# Edits to a minibinder against acylphosphatase

The target is acylphosphatase from Lactobacillaceae.

Target sequence: MLNYLILVSGRVQGVGFRYFTWQLAKDAGLMGTVRNLDDGRVEIVAQGPAKALRQFLFSIKAGPSPYAKVTKVQVKEQNLADFSSFEITN

Starting binder sequence: MTYEEFLKMTAEEKAEALKKAIDPFAKKYERVLEEAKKSGLLDSEEYELMAKRIKSLKKALKEMPDDFP

Predicted starting complex, target first:
């Protein structure tokens, strides 16, 4: 079990990116959150098995929304947290 | 359609545009998965799992609400 803080830059707000991310995370069995940041990035916290996280990151980098354009993805490992679901928080 | 045209749409129009773009998007993404398999970035089991997930995602995204996040 790993926990990743993922910061996504590009044309990622207002294009359904959080909705696509939420569906991808649920399908992968990941816990955590996704939200828009005031600086135009999207923040994802994803917790689950290392293999599921690697596959999820591949999908995020490919751009999980038709009008999204991902230009940068930053990943930082965090301590495990208590999650019961994957949620969109703003 | 262009990104600039998309931005000018109402929320309902944006949701409809996203739903209409799902099938072409899924085909493009499946090609990305196929190329990743050919280059060794994904093994066959990873490819099959992720291809199955894209089909499931496509169905779910066609039900996107008009007030999508």
């Amino acid at each position: 079990m790993l926990n990743y803080l993922i910061l996504v830059s590009g044309r990622v707000q207002g294009v359904g990116f959080r909705y696509f991310t939420w569906q991808l995370a649920k399908d992968a069995g990941l816990m955590g959150t996704v939200r828009n940041l005031d600086d135009g990035r999207v923040e994802i916290v994803a917790q689950g098995p290392a293999k599921a996280l690697r596959q999820f990151l591949f999908s995020i980098k490919a751009g999980p929304s038709p009008y999204a354009k991902v230009t940068k993805v930053q990943v930082k490992e965090q301590n495990l947290a208590d999650f019961s679901s994957f949620e969109i928080t703003n | 359609m262009t990104y600039e045209e998309f931005l000018k749409m109402t929320a309902e129009e944006k949701a409809e545009a996203l739903k209409k773009a799902i099938d072409p998007f899924a085909k493009k993404y499946e090609r990305v998965l196929e190329e990743a398999k050919k280059s060794g970035l994904l093994d066959s089991e990873e490819y099959e799992l992720m291809a199955k997930r894209i089909k499931s995602l496509k169905k779910a995204l066609k039900e996107m609400p008009d007030d999508f996040p």

All structures and binding effects here are computed rather than measured, and only experiments could confirm them.

1. What do the edits F6→Y, L41→E, F68→E and P69→V do to the starting binder? Prediction: affinity increases. Y6 keeps the ring contacts with target V15 and Y67 and adds a hydrogen bond to the backbone of target G14. E41 lies against target F58, as the leucine does. In the binder's tail, position 68 moves from target G16 to Y19, while V69 trades packing against target R18, Y19 and I88 for contact with G14 and a backbone hydrogen bond to R18. No single edit can be credited, and all four are carried forward.

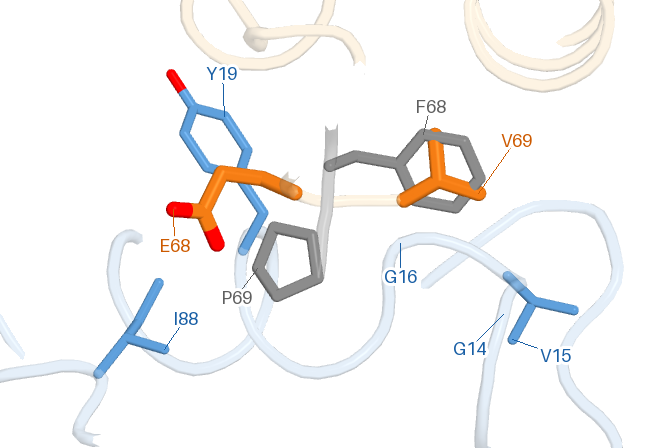
P69→V and F68→E near target G14, G16, Y19 and I88, with the old binder laid onto the new pose, old side chains gray, new ones orange and target residues blue. Dashes in these pictures mark polar contacts in a single prediction; the discussion ignores those that don't recur across predictions.

2. How does a mutant with Y6→E and F25→L compare with the best design so far? Prediction: affinity is much lower. The complex cannot be modelled reliably, so its contacts are unknown. Both edits remove rings that may help seat the binder, Y6 against target V15 and Y67, and F25 against the target's P64–P66 loop.

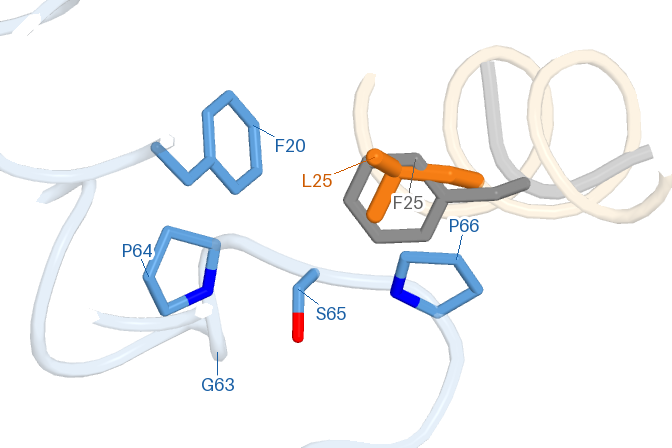
F25→L beside target F20 and G63–P66.

3. What happens with F25→H alone? Prediction: a gain in affinity. On binder helix 2, histidine preserves the phenylalanine's contacts with target P64, S65 and P66 and adds a hydrogen bond to the backbone of target G63. A ring with polar nitrogens seems to suit a loop offering both proline surfaces and backbone oxygens. H25 is kept.

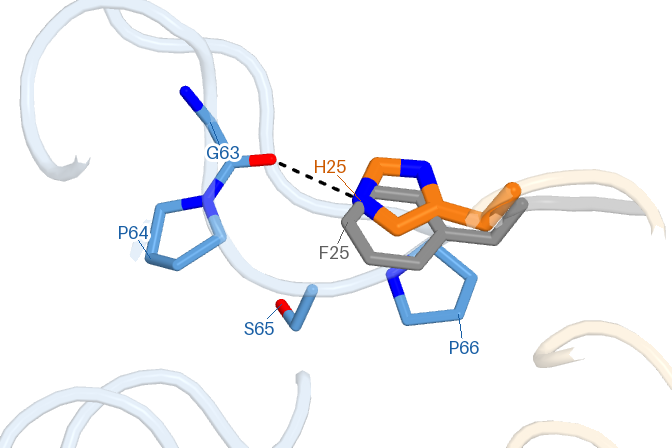
F25→H with target G63, P64, S65 and P66.

4. What is the effect of A17→E with M50→Y? Prediction: the pair is beneficial. A17 only grazes target Y67, whereas the longer glutamate rests against it and forms a hydrogen bond. On binder helix 3, Y50 takes over the methionine's contacts with target Q55 and F58, perhaps offering them a broader surface. Both edits join the best design so far.

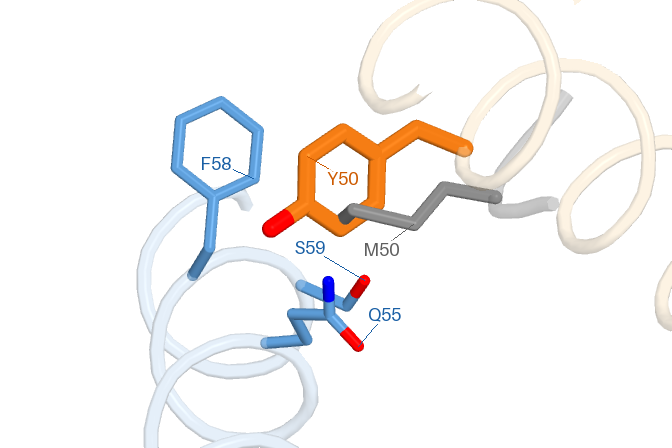
M50→Y near target Q55, F58 and S59.

5. How does the binder fare with Y50→L and R53→A? Prediction: a large loss of affinity. L50 still meets target Q55 and F58. The long arginine at 53 lies against target L24 and A28, but alanine hardly reaches target L24 and D27. Shrinking two neighbors on one helix face may leave this patch poorly filled, though this mutant cannot apportion the loss.

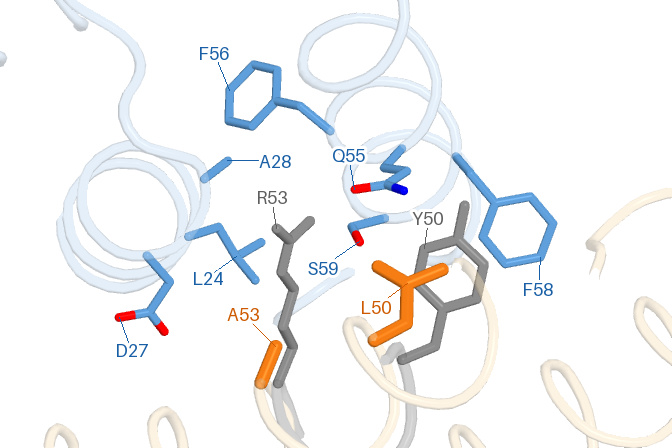
Y50→L and R53→A with target L24, D27, A28, Q55 and F58.

6. What does Y50→L do by itself? Prediction: affinity decreases. Leucine retains target F58 but loses Q55, and binder L49 loses that same partner. The larger tyrosine probably spans this target helix better. The drop is smaller than in mutant 5, suggesting that R53→A adds harm in that setting.

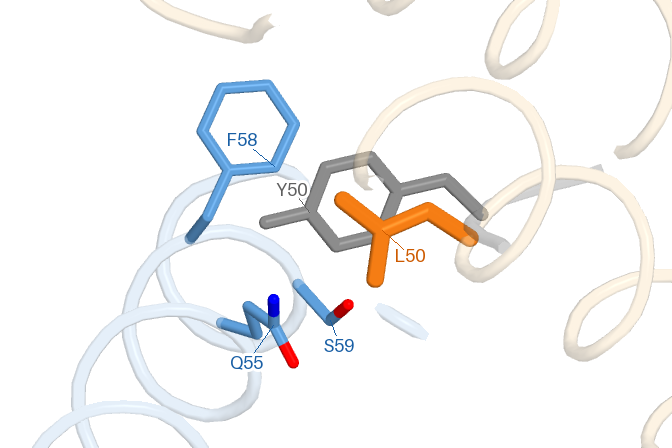
Y50→L beside target Q55, F58 and S59.

7. What follows from M1→Q, E17→V, L49→I and E63→D? Prediction: the combination is harmful. V17 touches target Y67, but its side chain cannot hydrogen-bond. Q1 largely gives up the methionine's contact with target Y67, and I49 does likewise with target Q55. Binder position 63 stays at the fringe of target Y19. Several small losses may be adding up.

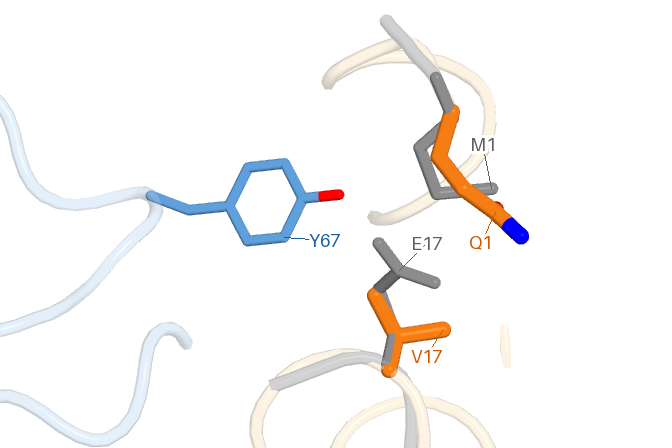
E17→V and M1→Q around target Y67.

8. How do Y29→Q and Y50→L perform together? Prediction: affinity is lower. Y29 rests on target A62, whereas glutamine only skims target G63 and P64. L50 again loses target Q55, and binder E17 parts from target Y67. Since Y50→L is predicted to be harmful alone, the share of Y29→Q is unclear.

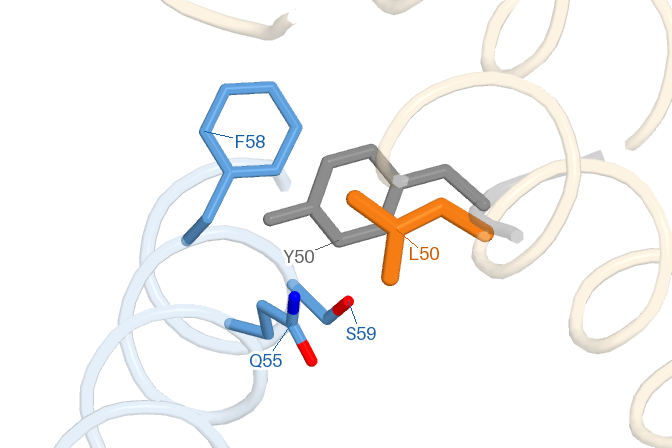
Y50→L with target Q55, F58 and S59.

9. What if H25→F and V69→P restore two starting residues? Prediction: the pair is strongly deleterious. No dependable model of the complex emerges. Phenylalanine cannot make the histidine's hydrogen bond to target G63, and proline may restrict the tail where V69 meets target G14, but both explanations are inferences.

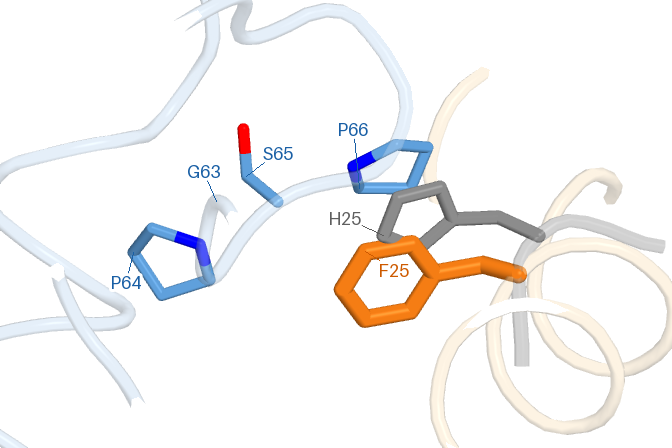
H25→F beside target G63–P66.

10. What does M64→L do in the loop after binder helix 3? Prediction: affinity falls sharply. Both the flexible methionine and the branched leucine lie against target Y19, so the contacts do not explain the result. The best design so far is unchanged.

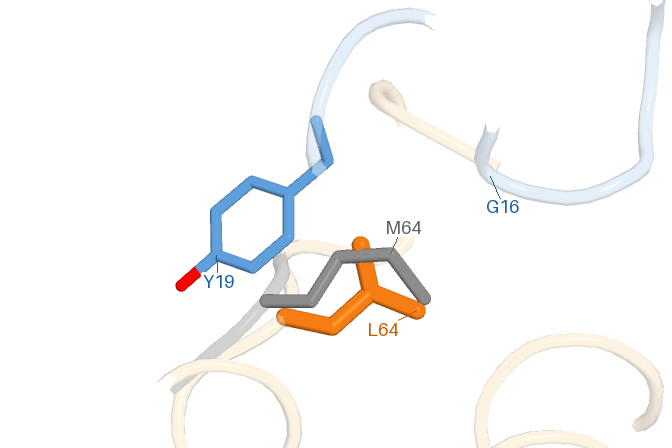
M64→L near target G16 and Y19.

11. How does D67→S affect the binder? Prediction: it is neutral. Either side chain only brushes target R18, so the aspartate's negative charge appears to contribute little despite the nearby arginine. The edit is not adopted.

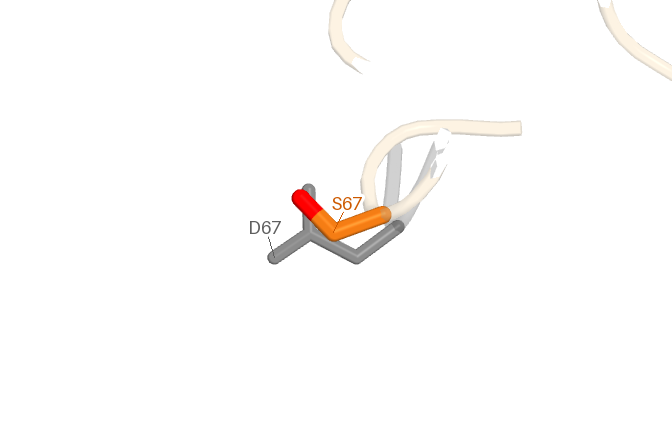
D67→S, with no target residue close enough to be drawn.

12. What comes of L33→Y, L42→A, L57→E and D67→Q? Prediction: affinity is far lower. Binder positions 33 and 42 both lose target F58, while 67 remains peripheral. L57 nestles among target F20, Q23, L24 and P64, of which glutamate keeps only P64. A charge in this mostly hydrophobic site is a plausible cost, although it is not tested alone.

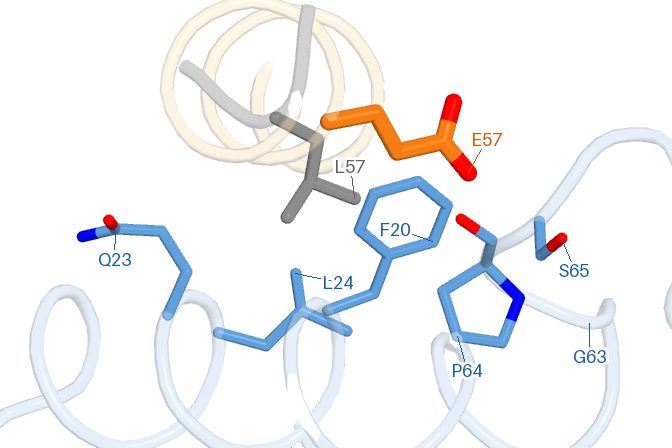
L57→E among target F20, Q23, L24 and P64.

13. Where does a mutant with Y3→Q, Y6→D, S56→N and E68→M stand? Prediction: a loss of affinity. On binder helix 1, position 3 loses target R11, and position 6 loses target V15, Y67 and the hydrogen bond to G14. N56 preserves the serine's hydrogen bond to target D27, and M68 still meets target Y19 and I88. The missing tyrosines are therefore the likelier cause.

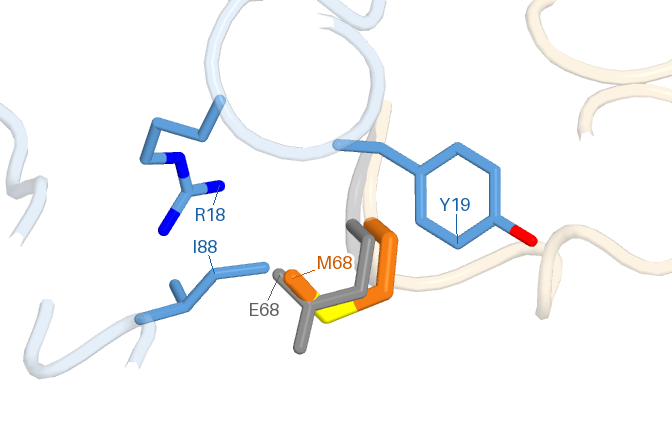
E68→M with target R18, Y19 and I88.

14. What is the result of K14→A, E17→N, R53→E and A60→L? Prediction: the set is very harmful. The mutant has no reliable placement on the target. Glutamate at 53 might be repelled by target D27, and leucine might crowd the spot where A60 sits against target Y19 and Q23. N17 may fall short of target Y67, while K14 has little contact to lose.

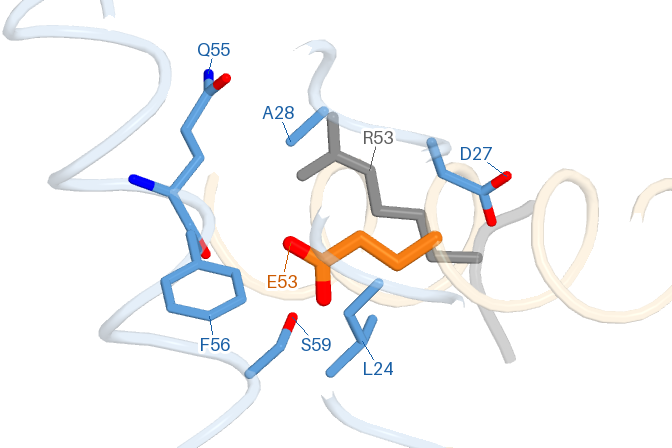
R53→E near target L24, D27 and A28, with the mutant laid onto the earlier design's pose.

15. How does the binder respond to E17→A, L18→Q, H25→F and Y50→L? Prediction: affinity decreases greatly. A17 loses the hydrogen bond to target Y67, F25 loses the one to target G63, and L50 loses contact with target Q55. Q18 gains a hydrogen bond to the backbone of target V15 but gives up the leucine's packing against target V15 and P66. Mutants 3 and 6 suggest that the edits at 25 and 50 both contribute.

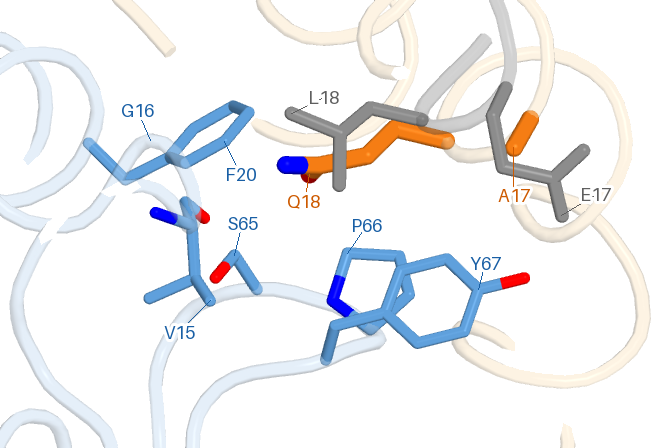
L18→Q and E17→A beside target V15, P66 and Y67.

16. What happens when R53→A is paired with M64→L? Prediction: affinity is higher. L64 touches target G16 as well as Y19, while A53 gives up the arginine's packing against target L24 and A28. Elsewhere, binder H25 bonds to the backbone of target P64, binder Y29 meets that proline, and binder E46 reaches target F58. Each edit features in an earlier large predicted loss, so their effects appear to depend on context, perhaps because together they let the binder settle differently. Both are carried forward.

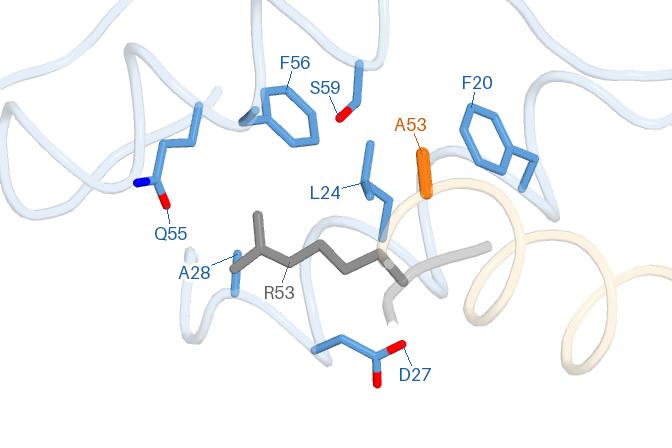
R53→A with target F20, L24, A28 and S59.

17. What do L33→I and E63→H do to the best design so far? Prediction: a steep loss of affinity. No trustworthy bound structure results. Beforehand, L33 has no lasting target contact and E63 scarcely meets target Y19, so the contacts offer no explanation.

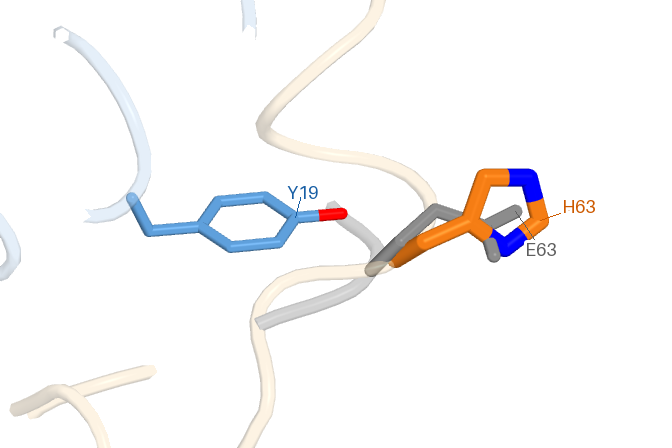
E63→H near target Y19.

18. What does E17→A do alone? Prediction: it is harmless, with affinity about the same. Alanine loses both the packing and the hydrogen bond with target Y67. The backbone of binder M1 picks up a hydrogen bond to that tyrosine, which may compensate. E17 is retained.

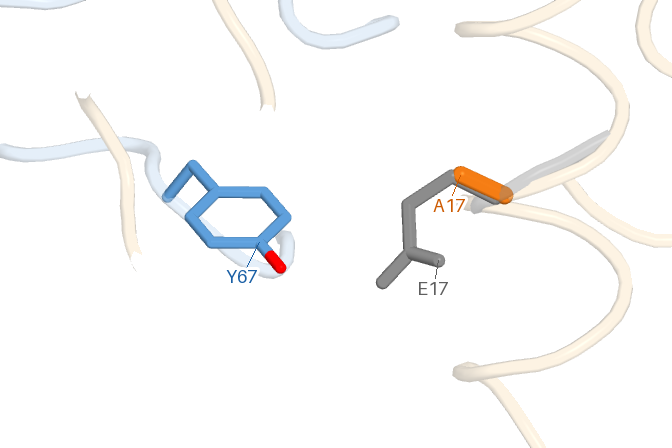
E17→A beside target Y67.

The best design overall is mutant 16, with a confidently modelled interface and a predicted affinity far above that of the start. It carries F6→Y, A17→E, F25→H, L41→E, M50→Y, R53→A, M64→L, F68→E and P69→V.

Final binder sequence: MTYEEYLKMTAEEKAEELKKAIDPHAKKYERVLEEAKKSGELDSEEYELYAKAIKSLKKALKELPDDEV

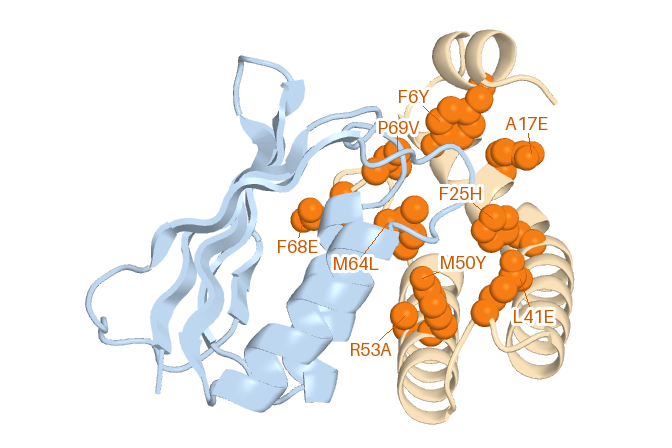
The whole final complex, with the target pale blue, the binder pale orange and side chains that differ from the start as orange spheres.

What does this target want from a binder? The predictions favor rings with polar groups. Single edits support histidine over phenylalanine at binder position 25, where it bonds to the backbone of the target's G63–P66 stretch, and tyrosine over leucine at 50, beside target F58. Combined edits suggest tyrosine at 6 for target G14 and Y67, leucine at 18 for target V15, P66 and Y67, and leucine at 57 for target F20 and P64. In the final model, binder S56 and K59 give target D27 polar partners, while the small A60 and the binder's tail cover target Y19.

The predictions argue against stripping the tyrosines from helix 1 or making binder positions 18 and 57 polar, though these changes appear only alongside others. Alanine at 17 and serine at 67 are tolerated. A53 and L64 are favored as a pair, and each is best avoided without the other.